Our target was a C-terminal domain-containing transcriptional regulatory protein from Propionibacteriaceae: MAHVLFVCPAGLIPPENLVLLQHELVVAANGTEALNNLEITDAVVVDAREELAAARSSCQVLAAVGVEEPVMLLVAPESLSVVSPEWGIDDLILESARPAEWELRLRLLIAPHAHSTLSSGSIEIDESACTATVDGNQLDLTYTEFELLKFLVAHPGRVLSREELLKNVWGYDYYGGTRTVDVHVRRLRAKLSTEYDQCIGTVRNVGYRFDPRA

We started from this 67-residue minibinder: SPFFRETRERLIDIYNSKMSAEKAVSILRKIFREVRREYRGKQGLPEFKELKKLIADTAQKHIKLSQ

Folding the sequences together gives this model.
């Protein structure tokens, strides 16, 4: 029971052995159209049974923009040697695959996505929902506060300079001073409560560090 | 919206730039995340679709140039 986005440039019918699984299938013609449907998608299947160049282009666009949803490539056996890591796919499946193989590969592909959930101690980050919880209680974070917490949790024990935080959280095109980092850390600590605010440590004259055991 | 107009201009600038594909991709990944978060709960707005299309077109252009 999953939402599968089927990207098929040639307008071919999805394989019957996939259709039999009773997933929600949405069809898109290319990588651009695929982006319009991602918000309800658990996995993307790119059809490379025909039109290999178009299938590659679709995979490459999805990979280039950093789509977090997993991508599986549907290929003909004679085309396997053409596929390479530059396509940016997470798995492949042959067009001859039986329904049980379709079910298994989709299940493994959709099962706990490493990039959709980060956890450290009592803090959990849901990257796809852009939410964070502490002991199961959702934090009311602004976008910037969420990105700051996510970046800190992703680098536990590492001292991150104010400049590094500015670049990675506010972006390379931000022209404000590093003091905005200090302001946001203070706001984030307040929202974590007195029980967990010490998880974000100040390293004097250097920056900040996330300590999951604090 | 101000976010839409600013983001569209950023994307047009990247589309027309001569930056490396690696730099373009890095910036586009950040913009895509920003766009997805900004329009959370508002996915039906035409401007959301327009930004996603422009992101995809920009990525495709820079990928083609790097080949």
């Amino acid at each position: 029971m999953a939402h599968v986005l089927f990207v098929c440039p040639a307008g071919l019918i999805p394989p019957e052995n996939l259709v039999l699984l009773q997933h929600e299938l949405v069809v898109a013609a290319n990588g651009t159209e695929a982006l319009n449907n991602l918000e309800i998608t658990d996995a993307v299947v790119v059809d490379a049974r025909e039109e290999l160049a178009a299938a590659r282009s679709s995979c490459q666009v999805l990979a280039a923009v950093g789509v977090e949803e997993p991508v599986m490539l549907l290929v003909a056996p004679e085309s396997l040697s053409v596929v390479s890591p530059e396509w940016g796919i997470d798995d492949l499946i042959l067009e001859s695959a039986r329904p049980a193989e379709w079910e298994l590969r989709l299940r493994l592909l959709i099962a706990p996505h490493a990039h959709s959930t980060l956890s450290s101690g009592s803090i959990e980050i849901d990257e796809s929902a852009c939410t964070a919880t502490v002991d199961g209680n959702q934090l009311d974070l602004t976008y910037t506060e969420f990105e700051l917490l996510k970046f800190l949790v992703a680098h536990p024990g590492r001292v991150l300079s104010r400049e590094e935080l500015l670049k990675n959280v506010w972006g390379y095109d931000y022209y404000g001073g590093t003091r905005t980092v200090d302001v946001h850390v203070r706001r984030l600590r307040a929202k974590l409560s007195t029980e967990y605010d010490q998880c974000i440590g100040t390293v004097r004259n250097v920056g900040y560090r996330f300590d999951p055991r604090a | 919206s101000p976010f839409f107009r600013e983001t569209r201009e950023r994307l047009i600038d990247i589309y027309n730039s001569k930056m490396s594909a690696e730099k373009a991709v890095s910036i586009l990944r950040k913009i895509f995340r920003e766009v997805r978060r900004e329009y959370r709960g508002k996915q039906g707005l035409p401007e959301f679709k327009e930004l996603k299309k422009l992101i995809a077109d920009t990525a495709q252009k820079h990928i083609k140039l790097s080949q």

Let's first get our bearings. The site comprised two helical patches of the target, one bearing Thr32, Leu35 and Asn36 and the other running from Ser57 to Val65, together with the loops that follow them. The binder faced it mainly with its second and third helices. All the structures and binding outcomes here came from computer predictions, and none was measured.

## Mutant 1: Q43I

Introducing Q43I lowered the binder's predicted affinity. Gln43, in a binder loop, had rested against target Glu39. With isoleucine the binder could not be placed reliably, so we had no new contacts to compare. Perhaps a polar amide suited that acidic neighbor better than a branched hydrocarbon did. The starting design remained the current lead.

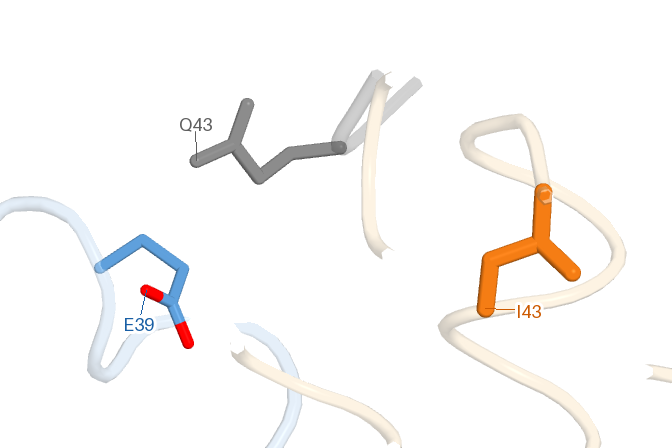
Q43I laid onto the earlier pose near target Glu39, with the old side chain in gray, the new one in orange and target residues in blue. Here and below, any dashes link polar atoms that lie close in one sampled model; the description keeps to bonds found in a majority of the models.

## Mutant 2: E34R

The binder with E34R was expected to bind about as avidly as the current lead. This second-helix position lay against target Tyr143 with either charge, while binder Arg40 lost its hydrogen bond to the backbone of target Ala129. Charge seemed to matter little at position 34, and Glu34 stayed.

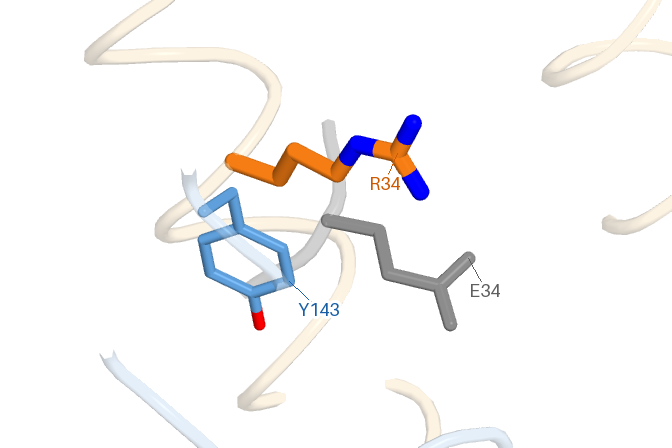
E34R beside target Tyr143.

## Mutant 3: V25F

In predicted binding, V25F far outperformed the current lead. Valine and phenylalanine both sat against target Ala64 from the second helix. Elsewhere some contacts disappeared, including those that binder Arg29 and Ile63 had made with Ala64. Why the gain? Plausibly, alanine's small side chain left room for a broad ring to cover surface that valine could not. V25F was carried forward.

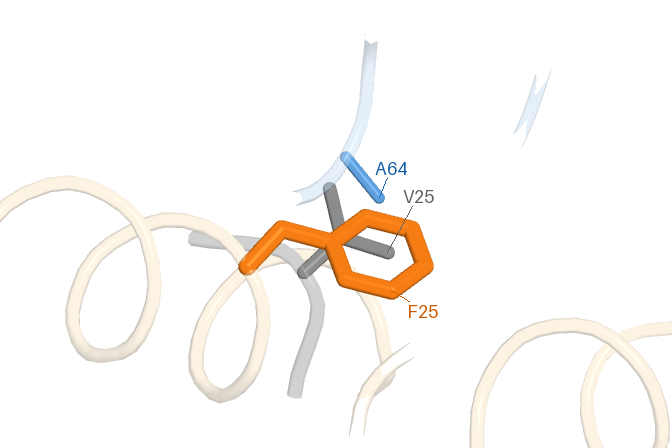
V25F beside target Ala64.

## Mutant 4: I27L

Between the current lead and the I27L mutant, neither was predicted to be clearly the better binder. Ile27, on the binder's second helix, had leaned on target Asp173, which leucine only grazed. That contact between a hydrocarbon and an acidic residue probably contributed little, and Ile27 stayed.

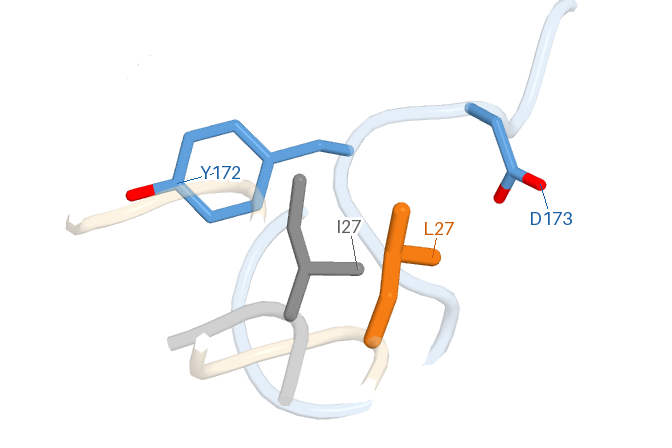
I27L with target Tyr172 and Asp173.

## Mutant 5: F25I

The computed effect of F25I on binding was strongly negative. Isoleucine still touched target Ala64, and binder Arg29 regained its hydrogen bond to that residue's backbone, but this did not compensate. Like valine, isoleucine branches close to the backbone, and it presumably could not reproduce the ring's flat face. Phe25 stayed.

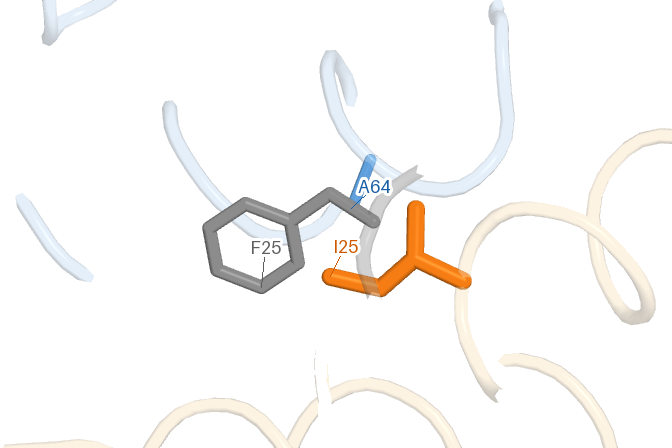
F25I beside target Ala64.

## Mutant 6: A59V

Versus the current lead, A59V was predicted to be the weaker binder. Ala59, on the binder's third helix, had only brushed target Ala64 and Val65, whereas valine pressed against Val61 and Ala64. New hydrogen bonds appeared elsewhere, but binder Ile55 lost target Val65, and binder Ile63 lost target Val61. The added bulk may have propped these neighbors away from the surface. Ala59 stayed.

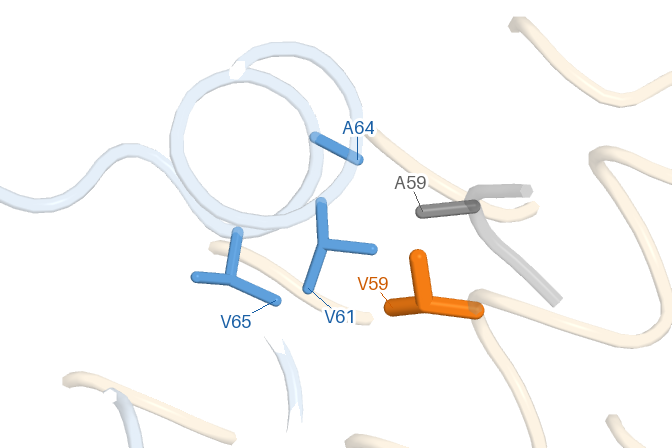
A59V with target Val61, Ala64 and Val65.

## Mutant 7: R29K

Introducing R29K raised the predicted affinity. On the second helix, arginine had lain against target Val65 and Gly66 and hydrogen-bonded to the backbone of Ala63. Lysine gave up that bond, kept the packing and extended it to Ala64. A slimmer side chain with the same charge may have fitted more easily one turn from binder Phe25. R29K joined V25F in the current lead.

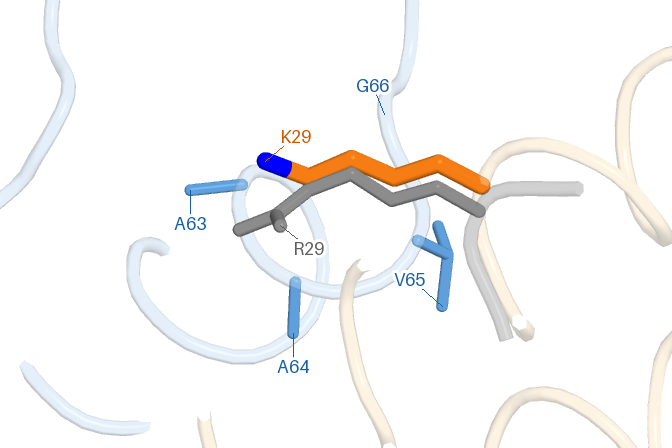
R29K with target Ala63, Ala64, Val65 and Gly66.

## Mutant 8: F25M

The binder with F25M was expected to bind far less avidly than the current lead. Methionine reached target Ala64 too, and binder Ile63 regained its contact there, so the contacts alone did not explain the drop. With valine, isoleucine and methionine all trailing, the likely requirement was aromatic shape as well as hydrophobicity. Phe25 stayed.

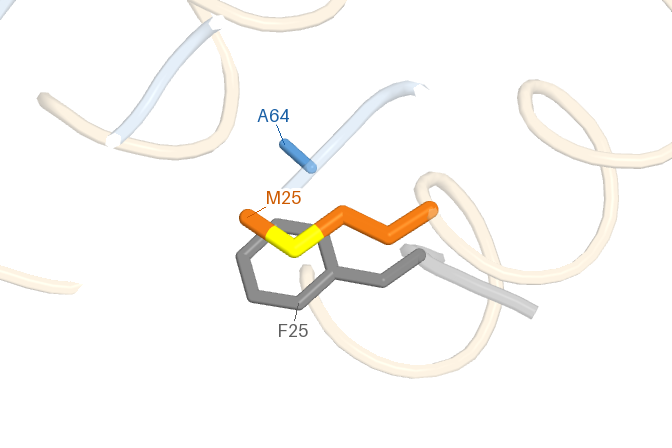
F25M beside target Ala64.

## Mutant 9: K23R

The modelled binding of K23R paralleled that of the current lead. From the second helix, arginine kept lysine's contact with target Tyr172 and added a hydrogen bond to its backbone, while binder Arg33 gained one to target Tyr143. Such bonds may gain little when they merely replace bonds to water. Lys23 stayed.

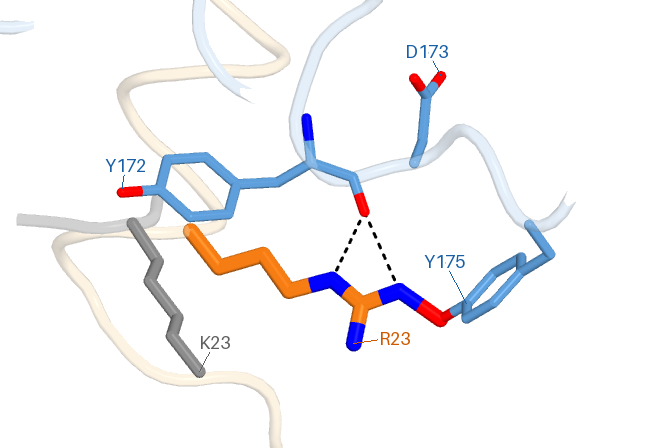
K23R with target Tyr172, Asp173 and Tyr175.

## Mutant 10: F32V

Of the current lead and the F32V mutant, the better predicted binder was the lead, by a wide margin. Phe32, on the binder's second helix, had nestled among target Leu38, Val65 and Val67. With valine, no dependable binding arrangement emerged. The short side chain probably could not span this hydrophobic patch, and Phe32 stayed.

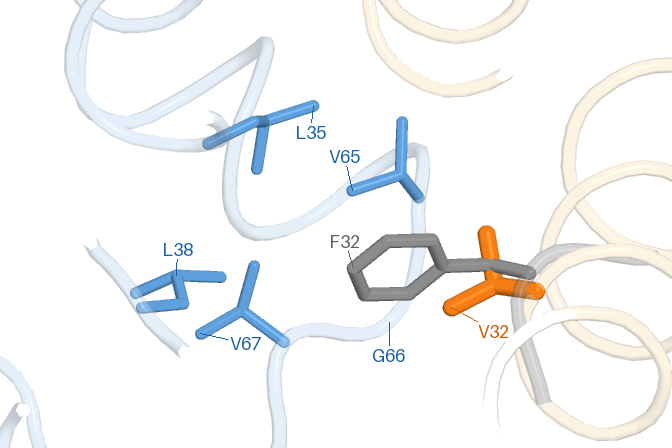
F32V laid onto the earlier pose, with target Leu35, Leu38, Val65, Gly66 and Val67.

## Mutant 11: R33D

The predicted effect of R33D on binding was strongly negative. Arg33, on the binder's second helix, had formed a salt bridge with target Glu147, although it also lay near Lys150. Aspartate lost that bridge and put a negative charge close to target Glu68. Together, these changes likely outweighed the packing gained elsewhere. Arg33 stayed.

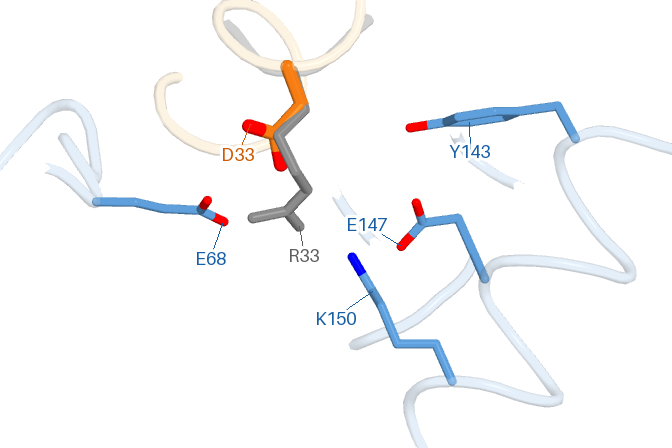
R33D with target Glu68, Tyr143, Glu147 and Lys150.

## Mutant 12: K49L

Versus the current lead, K49L was predicted to be about an equally good binder. Both side chains reached target Asn36 from the third helix, which suggested that this contact did not depend on lysine's charge. Lys49 stayed.

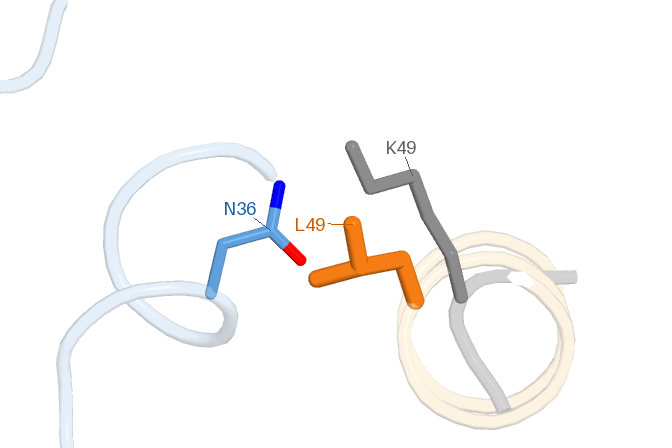
K49L beside target Asn36.

## Mutant 13: R37F

Introducing R37F left the predicted affinity roughly unchanged. On the second helix, arginine had touched target Cys130, and phenylalanine spread onto Thr142, Tyr143 and Phe146 as well. Meanwhile, binder Lys23 lost contact with target Tyr172. Extra packing outside the main site apparently offered little net benefit, and Arg37 stayed.

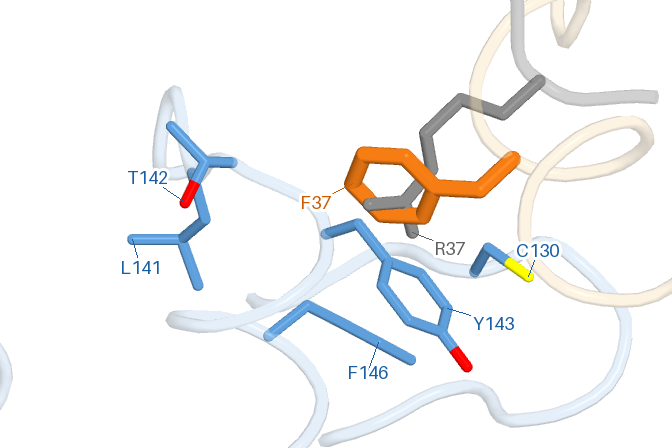
R37F with target Cys130, Leu141, Thr142, Tyr143 and Phe146.

## Mutant 14: K30G

The binder with K30G was expected to bind about as avidly as the current lead. Lys30, on the binder's second helix, had rested on target Val169, while glycine merely skimmed Tyr143. The lysine's contact therefore looked dispensable, though glycine generally costs a helix some stability. Lys30 stayed.

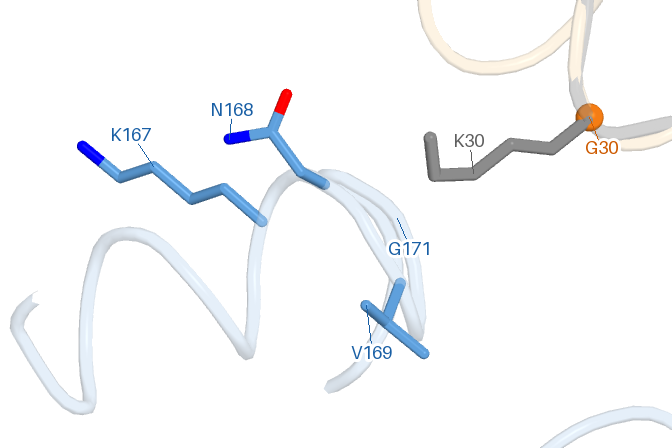
K30G with target Lys167, Asn168, Val169 and Gly171.

## Mutant 15: R40T

In computed binding, R40T roughly matched the current lead. Arg40, in a binder loop, had made only glancing contact with target Cys130, and threonine found no consistent partner. There was seemingly little to lose here. Arg40 stayed.

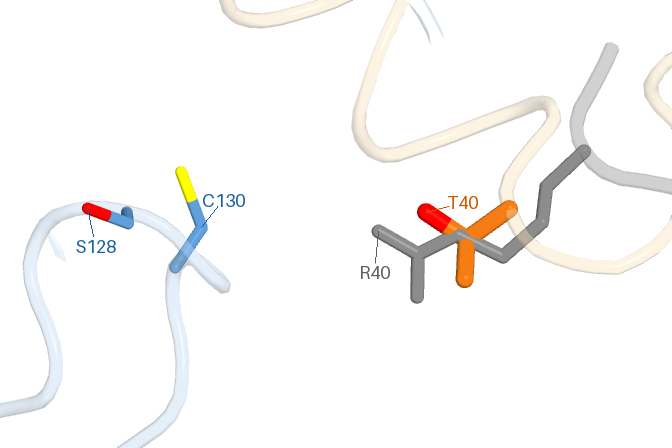
R40T with target Ser128 and Cys130.

## Mutant 16: K52I

Of the current lead and the K52I mutant, the better predicted binder was the mutant. From the third helix, lysine had touched target Leu35 and hydrogen-bonded to its backbone. Isoleucine lost the bond but sat against both Leu35 and Asn36, and a nonpolar side chain plausibly made a better partner for the leucine.

The surroundings shifted too. Binder Phe32 regained target Leu35, and binder Phe48 moved from target Glu39 to Asn36. Glu39 also exchanged its salt bridge with binder Arg36 for a hydrogen bond to the backbone of binder Gly41, so the gain may not have been purely local. K52I was carried forward.

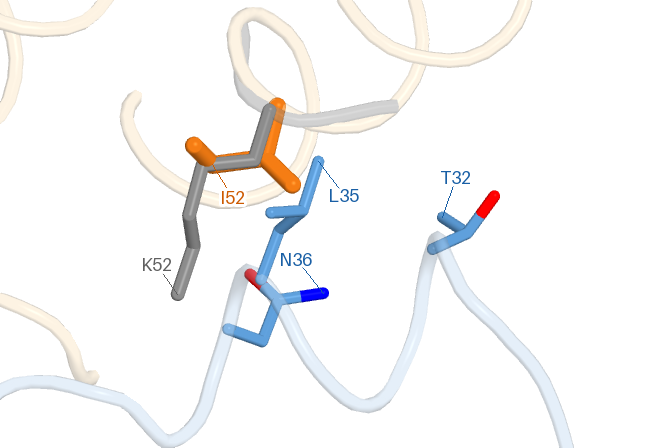
K52I with target Thr32, Leu35 and Asn36, the old binder laid onto the new pose.

## What this target wanted from a binder

The best design overall was V25F/R29K/K52I, predicted to bind far better than the start: SPFFRETRERLIDIYNSKMSAEKAFSILKKIFREVRREYRGKQGLPEFKELIKLIADTAQKHIKLSQ

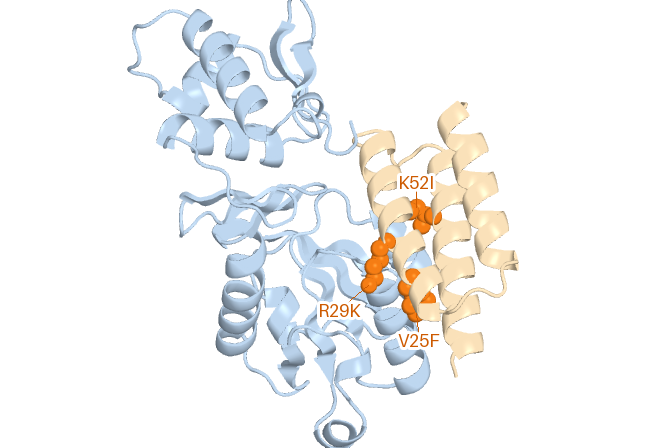
The whole final complex, with the target in pale blue, the binder in pale orange and the V25F/R29K/K52I side chains as orange spheres.

So what should we take away? Above all, the predictions favored aromatic rings on the binder's second helix: Phe25 over target Ala64, and Phe32 among target Leu35, Leu38, Val65 and Val67. Between them, they preferred lysine to arginine at position 29. On the third helix, they favored hydrophobic isoleucine at 52 and a small residue at 59, beside the packing of binder Ile55 and Ile63.

Around that core, they favored polar partners for the target's acidic loops. In the final complex, binder Gln43 lay against target Glu39, and binder Arg33 paired with target Glu68. Binder Arg36 paired with target Glu69, though no replacement tested it.

The predictions argued against the nonaromatic residues tried at binder positions 25 and 32, aspartate at 33, isoleucine at 43 and valine at 59. They were largely indifferent to the replacements at 23, 27, 30, 34, 37, 40 and 49, even those that added contacts. What they appeared to reward was a close fit to the target's hydrophobic patch, with compatible charges around its rim.